# Fitting a minibinder to the helix and strand of THEM4

How can one small protein satisfy both a strand edge, which needs backbone hydrogen bonds, and a helix rich in methionine and threonine, which offers a largely nonpolar surface? That is the problem posed by this site on the acyl-coenzyme A thioesterase THEM4 from Percomorphaceae. Every structure and binding verdict here is computed, not measured.

Target: MSMGGAIATMIDTVTGTHATFLSGPVMTANLNINYRRPIPLGSTVLLESSLEKKEGRKTFITCRVTSTDGSKLHTETSALFLSITASHLLGG

Starting binder: DPEAFSVRKKSSKGMLILSLPEINIRFAIHIGPGMSAKEIVENFREAFTELVEEAAEELKEEAKKNGKNAKEFLEMAEKLKEALYLHLALNA

In silico complex, binder last:
């Protein structure tokens, strides 16, 4: 697993939890990450996940990964989640 | 603003801020020097899970103190915990 893969995993988990909280059961349909600035080891980062919009079964989340004071932008992400039915969850 | 509310939970590994009613999630985490990508993800999952659980417990405590909004806070607490684990289970 690469450093970029680790960052993507953190982003998907935060944004996916956020989307599930807002919209119920979802699957990640798209995670479009723009890597702007490398993250140094030994640093602290802030992930900020925000709802962009909801359209039918689609939940659009944006996420920024920055330094803690927001002055350095490390990544910006557009994430799309698709709602899934109870039948996909074991017939519930 | 009587609608503005945030839950802030902190550990040795990170900090979580859940803001309401304009729901967003902010999560800060330290990326230690010498961590592999795998260690970063494991540390993130441990910290994020712990702080989400603690945030959910704070929402339950707020429900006890706020009779008018008790049901809303309880629902948010249950949804927050459920959202974390459901997303991880569905997208693992």
């Amino acid at each position: 697993m690469s450093m970029g893969g680790a960052i993507a995993t953190m982003i998907d988990t935060v944004t996916g939890t956020h989307a599930t909280f807002l919209s119920g059961p979802v699957m990640t349909a798209n995670l479009n990450i723009n890597y702007r600035r490398p993250i140094p080891l030994g640093s602290t980062v802030l992930l900020e996940s925000s709802l962009e919009k909801k359209e039918g079964r689609k939940t659009f989340i944006t996420c920024r990964v920055t330094s803690t004071d927001g002055s350095k932008l490390h990544t910006e992400t557009s994430a799309l989640f698709l709602s899934i039915t109870a039948s996909h969850l074991l017939g519930g | 603003d009587p609608e503005a509310f945030s839950v802030r939970k902190k550990s040795s590994k990170g900090m979580l801020i859940l803001s309401l009613p304009e729901i967003n999630i902010r999560f800060a985490i330290h990326i230690g020097p010498g961590m592999s990508a795998k260690e970063i993800v494991e540390n993130f999952r441990e910290a994020f899970t712990e702080l989400v659980e603690e945030a959910a417990e704070e929402l339950k405590e707020e429900a006890k103190k706020n009779g008018k909004n008790a049901k809303e806070f309880l629902e948010m607490a249950e949804k927050l915990k459920e959202a974390l684990y459901l997303h991880l289970a569905l997208n693992a």

The binder pairs its third strand with the target's strand and sets two helices against the target's helix. Each candidate is compared with the working design, the best so far. Mutations are always in the binder, and the residues they touch are the target's.

## 1. Positions 27, 40 and 45

Phe27 pairs with target Leu47 through the backbone, Ile40 touches Met3 and Met10, and Arg45 grazes Thr9. Is the predicted effect of phenylalanine 27 to leucine, isoleucine 40 to methionine and arginine 45 to methionine positive, negative or null?

Result: Null, so the working design stays. Leu27 and Met40 keep the old contacts, and Met45 reaches target Thr13. Nonpolar replacements seem tolerated.

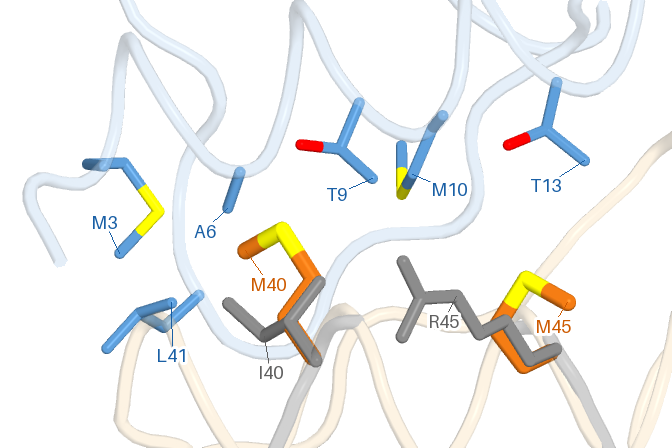
Isoleucine 40 and arginine 45 to methionine near target Met3, Met10 and Thr13, with old side chains gray, new ones orange and target residues blue. Throughout, dashed lines are the polar contacts of just the one model drawn; the discussion ignores those that don't recur across predictions.

## 2. Position 30

His30 touches target Gly42 and hydrogen-bonds to Thr44 and the Ser43 backbone. Is histidine 30 to lysine expected to hurt binding?

Result: No, it is essentially neutral and is not kept. Lys30 retains only the Gly42 contact, so those hydrogen bonds probably add little.

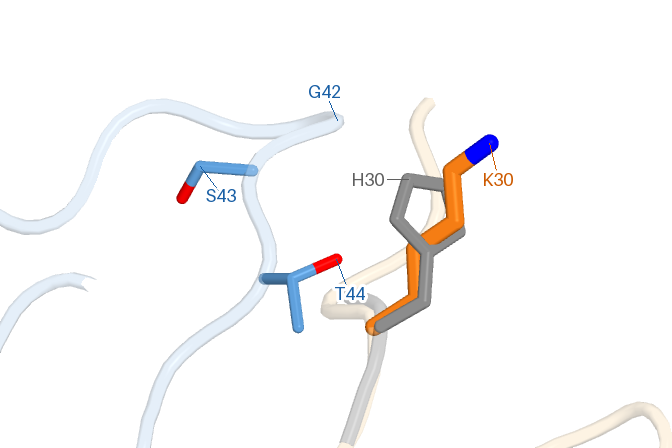
Histidine 30 to lysine beside target Gly42, Ser43 and Thr44.

## 3. Positions 27, 44 and 83

Phe27 pairs with target Leu47, Phe44 covers Met10, Thr13 and Val14, and Ala83 meets Thr17, Thr20 and Phe21. What is the modelled consequence of phenylalanine 27 to isoleucine, phenylalanine 44 to asparagine and alanine 83 to tyrosine?

Result: Greatly reduced binding, and we discard the candidate. Ile27 adds target Val14, but Asn44 keeps only Met10, and Tyr83 trades Thr17 for Gly24. Hydrogen bonds from binder Asn24, Lys79 and His87 vanish. Lost nonpolar cover or crowding by tyrosine could be responsible.

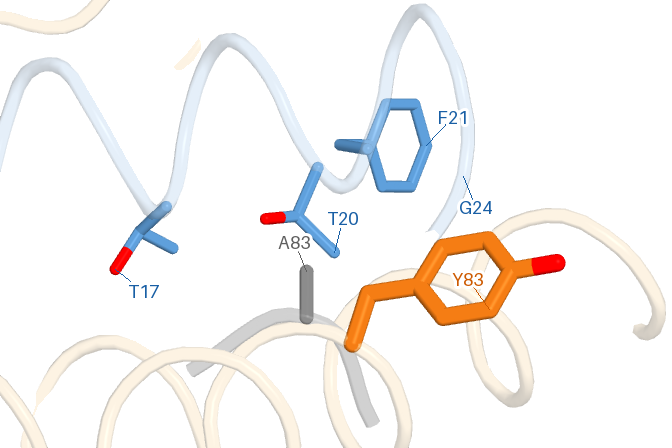
Alanine 83 to tyrosine among target Thr17, Thr20, Phe21 and Gly24.

## 4. Positions 27, 44 and 86

Phe27 and Phe44 sit as before, and Leu86 touches target Pro25. Which predicted label fits phenylalanine 27 to tyrosine, phenylalanine 44 to isoleucine and leucine 86 to methionine: beneficial, detrimental or neutral?

Result: Strongly detrimental, so none is kept. Tyr27 adds target Val14 and Met86 keeps Pro25, but Ile44 loses Thr13 and Val14. Position 44 may need a ring's reach, although the tyrosine hydroxyl is another suspect.

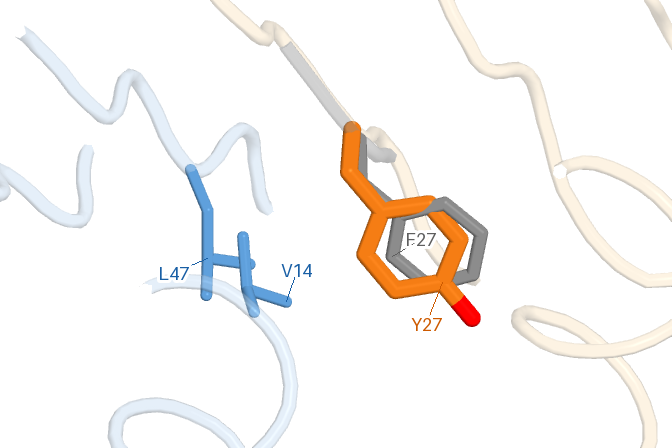
Phenylalanine 27 to tyrosine near target Val14 and Leu47.

## 5. Position 29

Ile29 makes a backbone hydrogen bond with target Val45. Would isoleucine 29 to leucine tighten or loosen the modelled grip?

Result: Neither, likely, and Ile29 stays. The pairing survives, presumably because either isomer offers the same backbone.

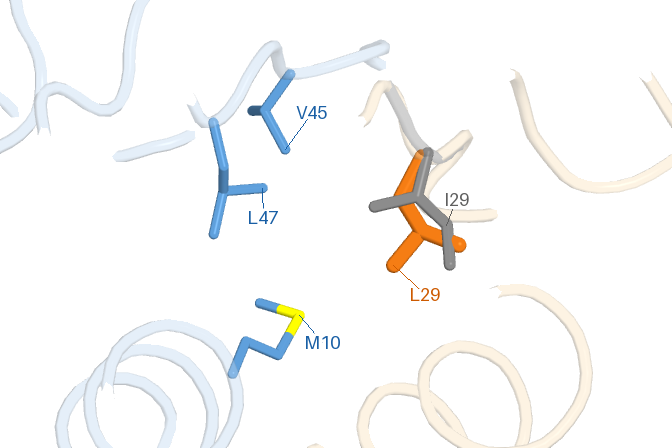
Isoleucine 29 to leucine near target Met10, Val45 and Leu47.

## 6. Positions 48, 76 and 90

Phe48 covers target Thr13, Val14 and Thr17, Met76 touches Phe21, and Leu90 brushes Val26. Do phenylalanine 48 to histidine, methionine 76 to glutamine and leucine 90 to isoleucine bring a predicted gain in affinity?

Result: No, it is about unchanged, and we move on without them. His48 loses target Val14, Gln76 keeps Phe21, and Ile90 meets Ile84. The hydrogen bonds lost in candidate 3 disappear here too, so they probably do not explain that collapse.

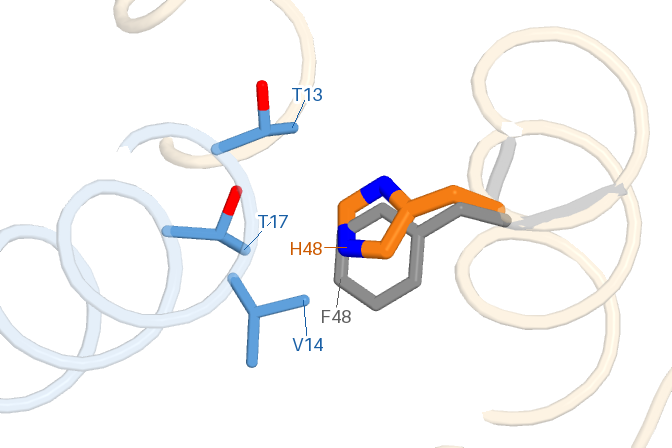
Phenylalanine 48 to histidine against target Thr13, Val14 and Thr17.

## 7. Position 41

Val41 rests on target Met1, Ala6 and Thr9. Is the computed effect of valine 41 to aspartate positive, negative or null?

Result: Null, and Val41 stays. Asp41 touches only Met1. This peripheral spot may leave the charge exposed to water.

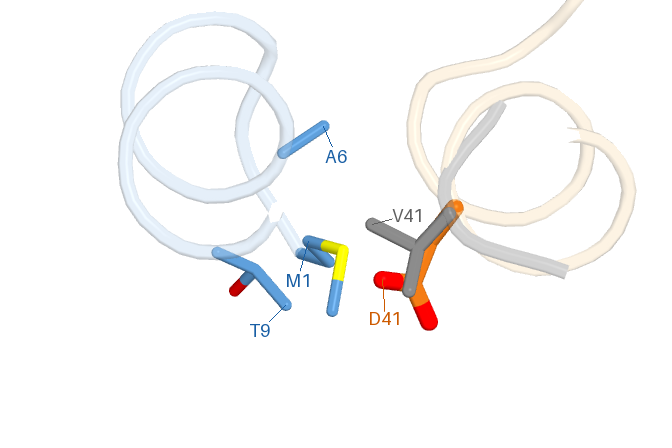
Valine 41 to aspartate near target Met1, Ala6 and Thr9.

## 8. Positions 28, 31 and 79

Ala28 skims target Val45 and Leu46, Ile31 pairs with the Gly42 and Ser43 backbone, and Lys79 touches Phe21 and hydrogen-bonds to its backbone. Should we expect alanine 28 to glycine, isoleucine 31 to alanine and lysine 79 to glutamate to hurt binding?

Result: No, they are essentially neutral and are set aside. Gly28 still skims the strand, and Glu79 keeps its contact without the hydrogen bond. Ala31 still pairs, suggesting that backbone matters most there.

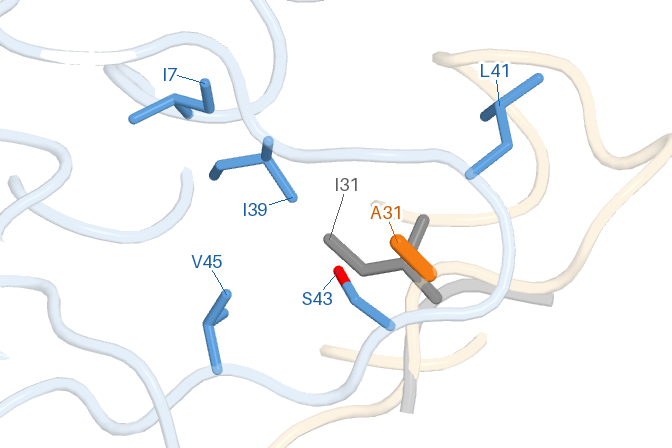
Isoleucine 31 to alanine near target Leu41, Ser43 and Val45.

## 9. Positions 26, 27 and 90

Arg26 lies across target Leu46 and Glu48, Phe27 pairs with Leu47, and Leu90 brushes Val26. What happens to modelled binding with arginine 26 to valine, phenylalanine 27 to lysine and leucine 90 to phenylalanine?

Result: It falls sharply, and we reject the set. Val26 loses target Leu46, Lys27 still pairs, and Phe90 finds no lasting partner. Placing a charge at 27, toward the nonpolar helix, is a plausible but unisolated cause.

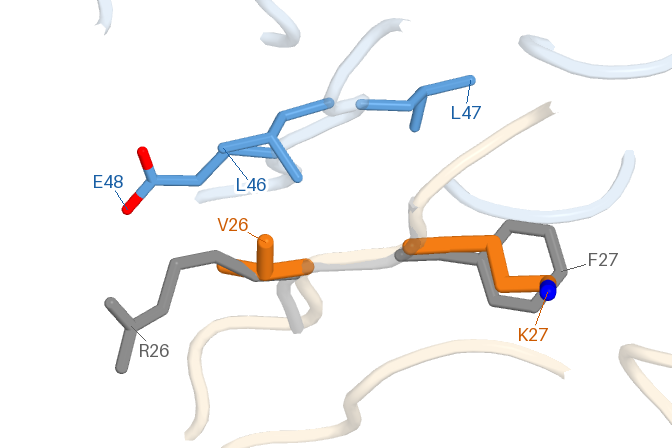
Arginine 26 to valine and phenylalanine 27 to lysine along target Leu46, Leu47 and Glu48.

## 10. Positions 22, 23 and 45

Glu22 has no stable target contact. Ile23 touches target Phe21 and Leu22 while its backbone hydrogen-bonds to His18, and Arg45 grazes Thr9. Are glutamate 22 to glycine, isoleucine 23 to aspartate and arginine 45 to leucine predicted to be beneficial, detrimental or neutral?

Result: Beneficial, and all three enter the working design. Gly22 takes over the bond to target His18, Asp23 pairs with the Leu51 backbone, and Leu45 only brushes Thr13. Glycine's flexibility may let the strand pairing extend, though no mutation can claim the credit alone.

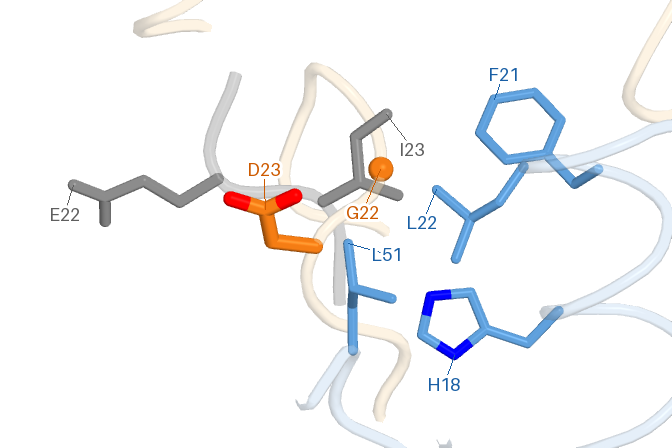
Glutamate 22 to glycine and isoleucine 23 to aspartate near target His18, Phe21, Leu22 and Leu51.

## 11. Position 31

Ile31 pairs with target Gly42 and Ser43. Would isoleucine 31 to leucine tighten or loosen the predicted grip?

Result: Probably neither, so Ile31 remains. Leu31 keeps the pairing and touches target Val45. As with alanine, side-chain shape seems secondary.

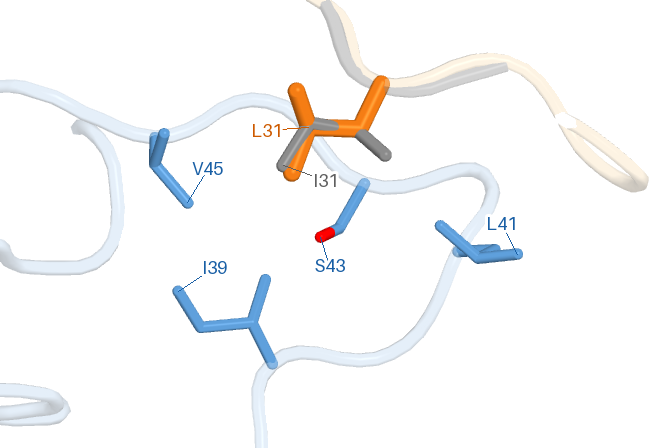
Isoleucine 31 to leucine beside target Ile39, Leu41, Ser43 and Val45.

## 12. Positions 20, 24 and 30

Leu20 is just within reach of target Phe21, Asn24 hydrogen-bonds to Glu48 and Ser50, and His30 to Ser43 and Thr44. Do leucine 20 to phenylalanine, asparagine 24 to arginine and histidine 30 to leucine raise computed affinity?

Result: No, it holds roughly level, and none is adopted. Phe20 settles against target Phe21, Arg24 forms a salt bridge with Glu48, and Leu30 loses the hydrogen bonds. Gains and losses may cancel, or all be small.

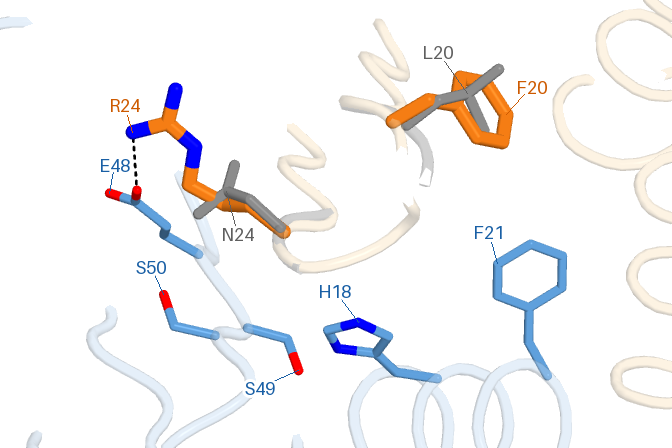
Asparagine 24 to arginine and leucine 20 to phenylalanine near target Phe21, Glu48 and Ser50.

## 13. Position 87

His87 hydrogen-bonds to target Asp12 and touches Thr13, Gly16 and Thr17. Is the predicted effect of histidine 87 to glutamine positive, negative or null?

Result: Positive, and Gln87 joins the working design. It touches only target Thr13 and Gly16, while binder Asn91 gains a hydrogen bond to Thr13. A flexible amide may let the helices settle together better, but the contacts alone do not explain the gain.

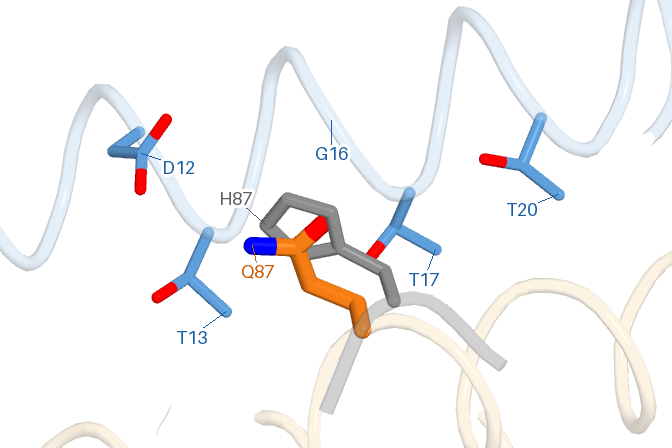
Histidine 87 to glutamine facing target Asp12, Thr13, Gly16 and Thr17.

## 14. Positions 26, 30 and 37

Arg26 spans target Leu46 and Glu48, His30 bonds to Ser43 and Thr44, and Ala37 touches Met1 and Ser2. Does modelled binding suffer with arginine 26 to histidine, histidine 30 to phenylalanine and alanine 37 to proline?

Result: No, it barely moves, and the working design stands. His26 loses target Leu46, Phe30 lies against Gly42 and Ser43 without hydrogen bonds, and Pro37 adds Met3. Losing Leu46 alone therefore seems unlikely to explain candidate 9.

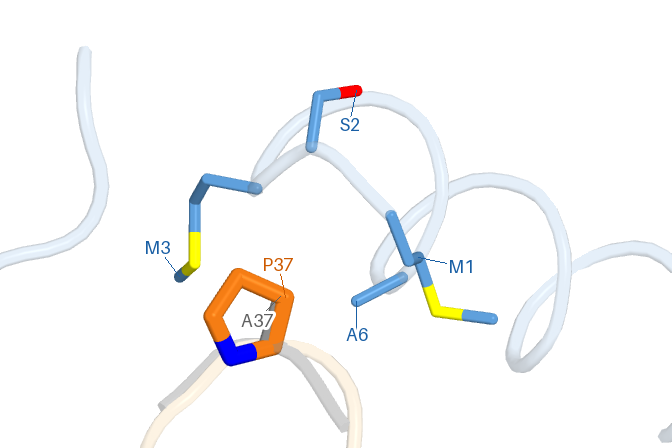
Alanine 37 to proline beside target Met1, Ser2 and Met3.

## 15. Position 24

Asn24 hydrogen-bonds to target Glu48 and Ser50. What is the expected consequence of asparagine 24 to arginine by itself?

Result: Unaltered binding, so Asn24 stays. The Glu48 salt bridge returns, but it may merely replace the hydrogen bonds, and water weakens exposed ion pairs.

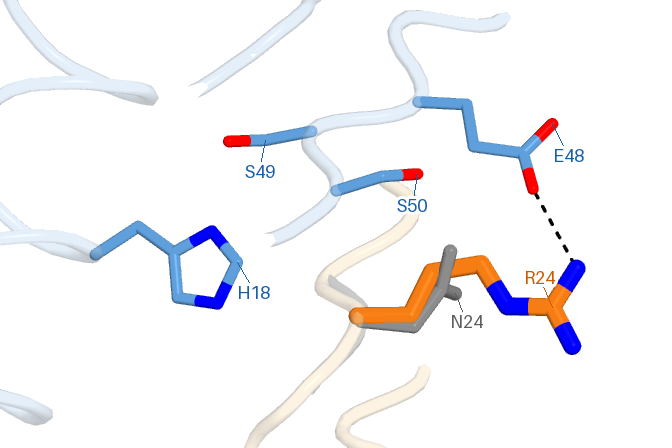
Asparagine 24 to arginine beside target Glu48, Ser49 and Ser50.

## 16. Position 80

Leu80 presses against target Phe21. Is leucine 80 to phenylalanine predicted to be beneficial, detrimental or neutral?

Result: Neutral, and Leu80 stays. Phe80 touches the same residue, suggesting that leucine already covers it adequately.

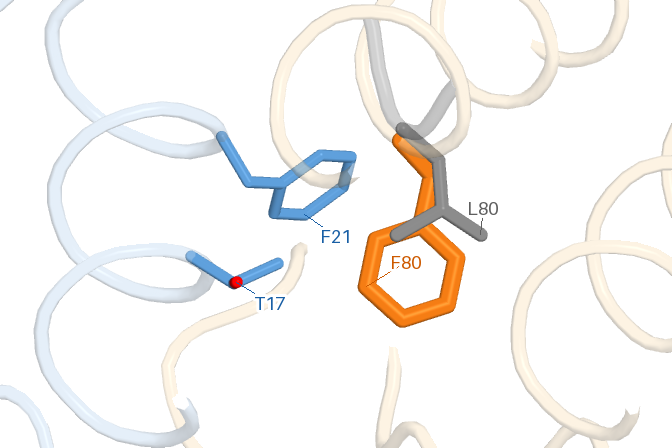
Leucine 80 to phenylalanine near target Thr17 and Phe21.

## What this target wants

The best design is candidate 13, carrying Gly22, Asp23, Leu45 and Gln87. It is predicted to bind far better than the start, with a confidently modelled interface.

Final binder: DPEAFSVRKKSSKGMLILSLPGDNIRFAIHIGPGMSAKEIVENFLEAFTELVEEAAEELKEEAKKNGKNAKEFLEMAEKLKEALYLQLALNA

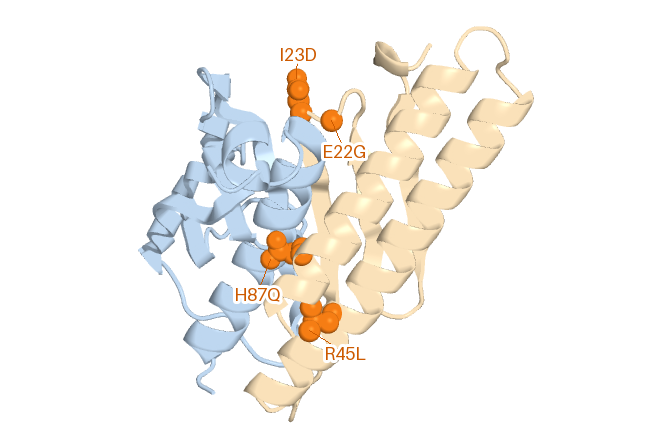
The final complex, with the target pale blue, the binder pale orange and side chains that differ from the start as orange spheres.

The predictions favor continuous backbone pairing from binder residues 23, 25, 27, 29 and 31 to the target's strand between Leu51 and Gly42, with Gly22 bonding to target His18. Against the target's helix they favor nonpolar cover from binder Phe44 and Phe48, a small Ala83, and glutamine over histidine at 87. Leucine at 80 suffices against target Phe21. Side-chain hydrogen bonds at binder positions 24, 30 and 79 appear negotiable, and an added salt bridge buys no predicted affinity.

The clearest cautions come from combined mutations, so individual blame is uncertain. Every large predicted loss changes binder Phe27, although leucine is tolerated there. The predictions favor keeping phenylalanine or leucine at 27 and avoiding a charge there, a smaller side chain at 44 or a bulky one at 83.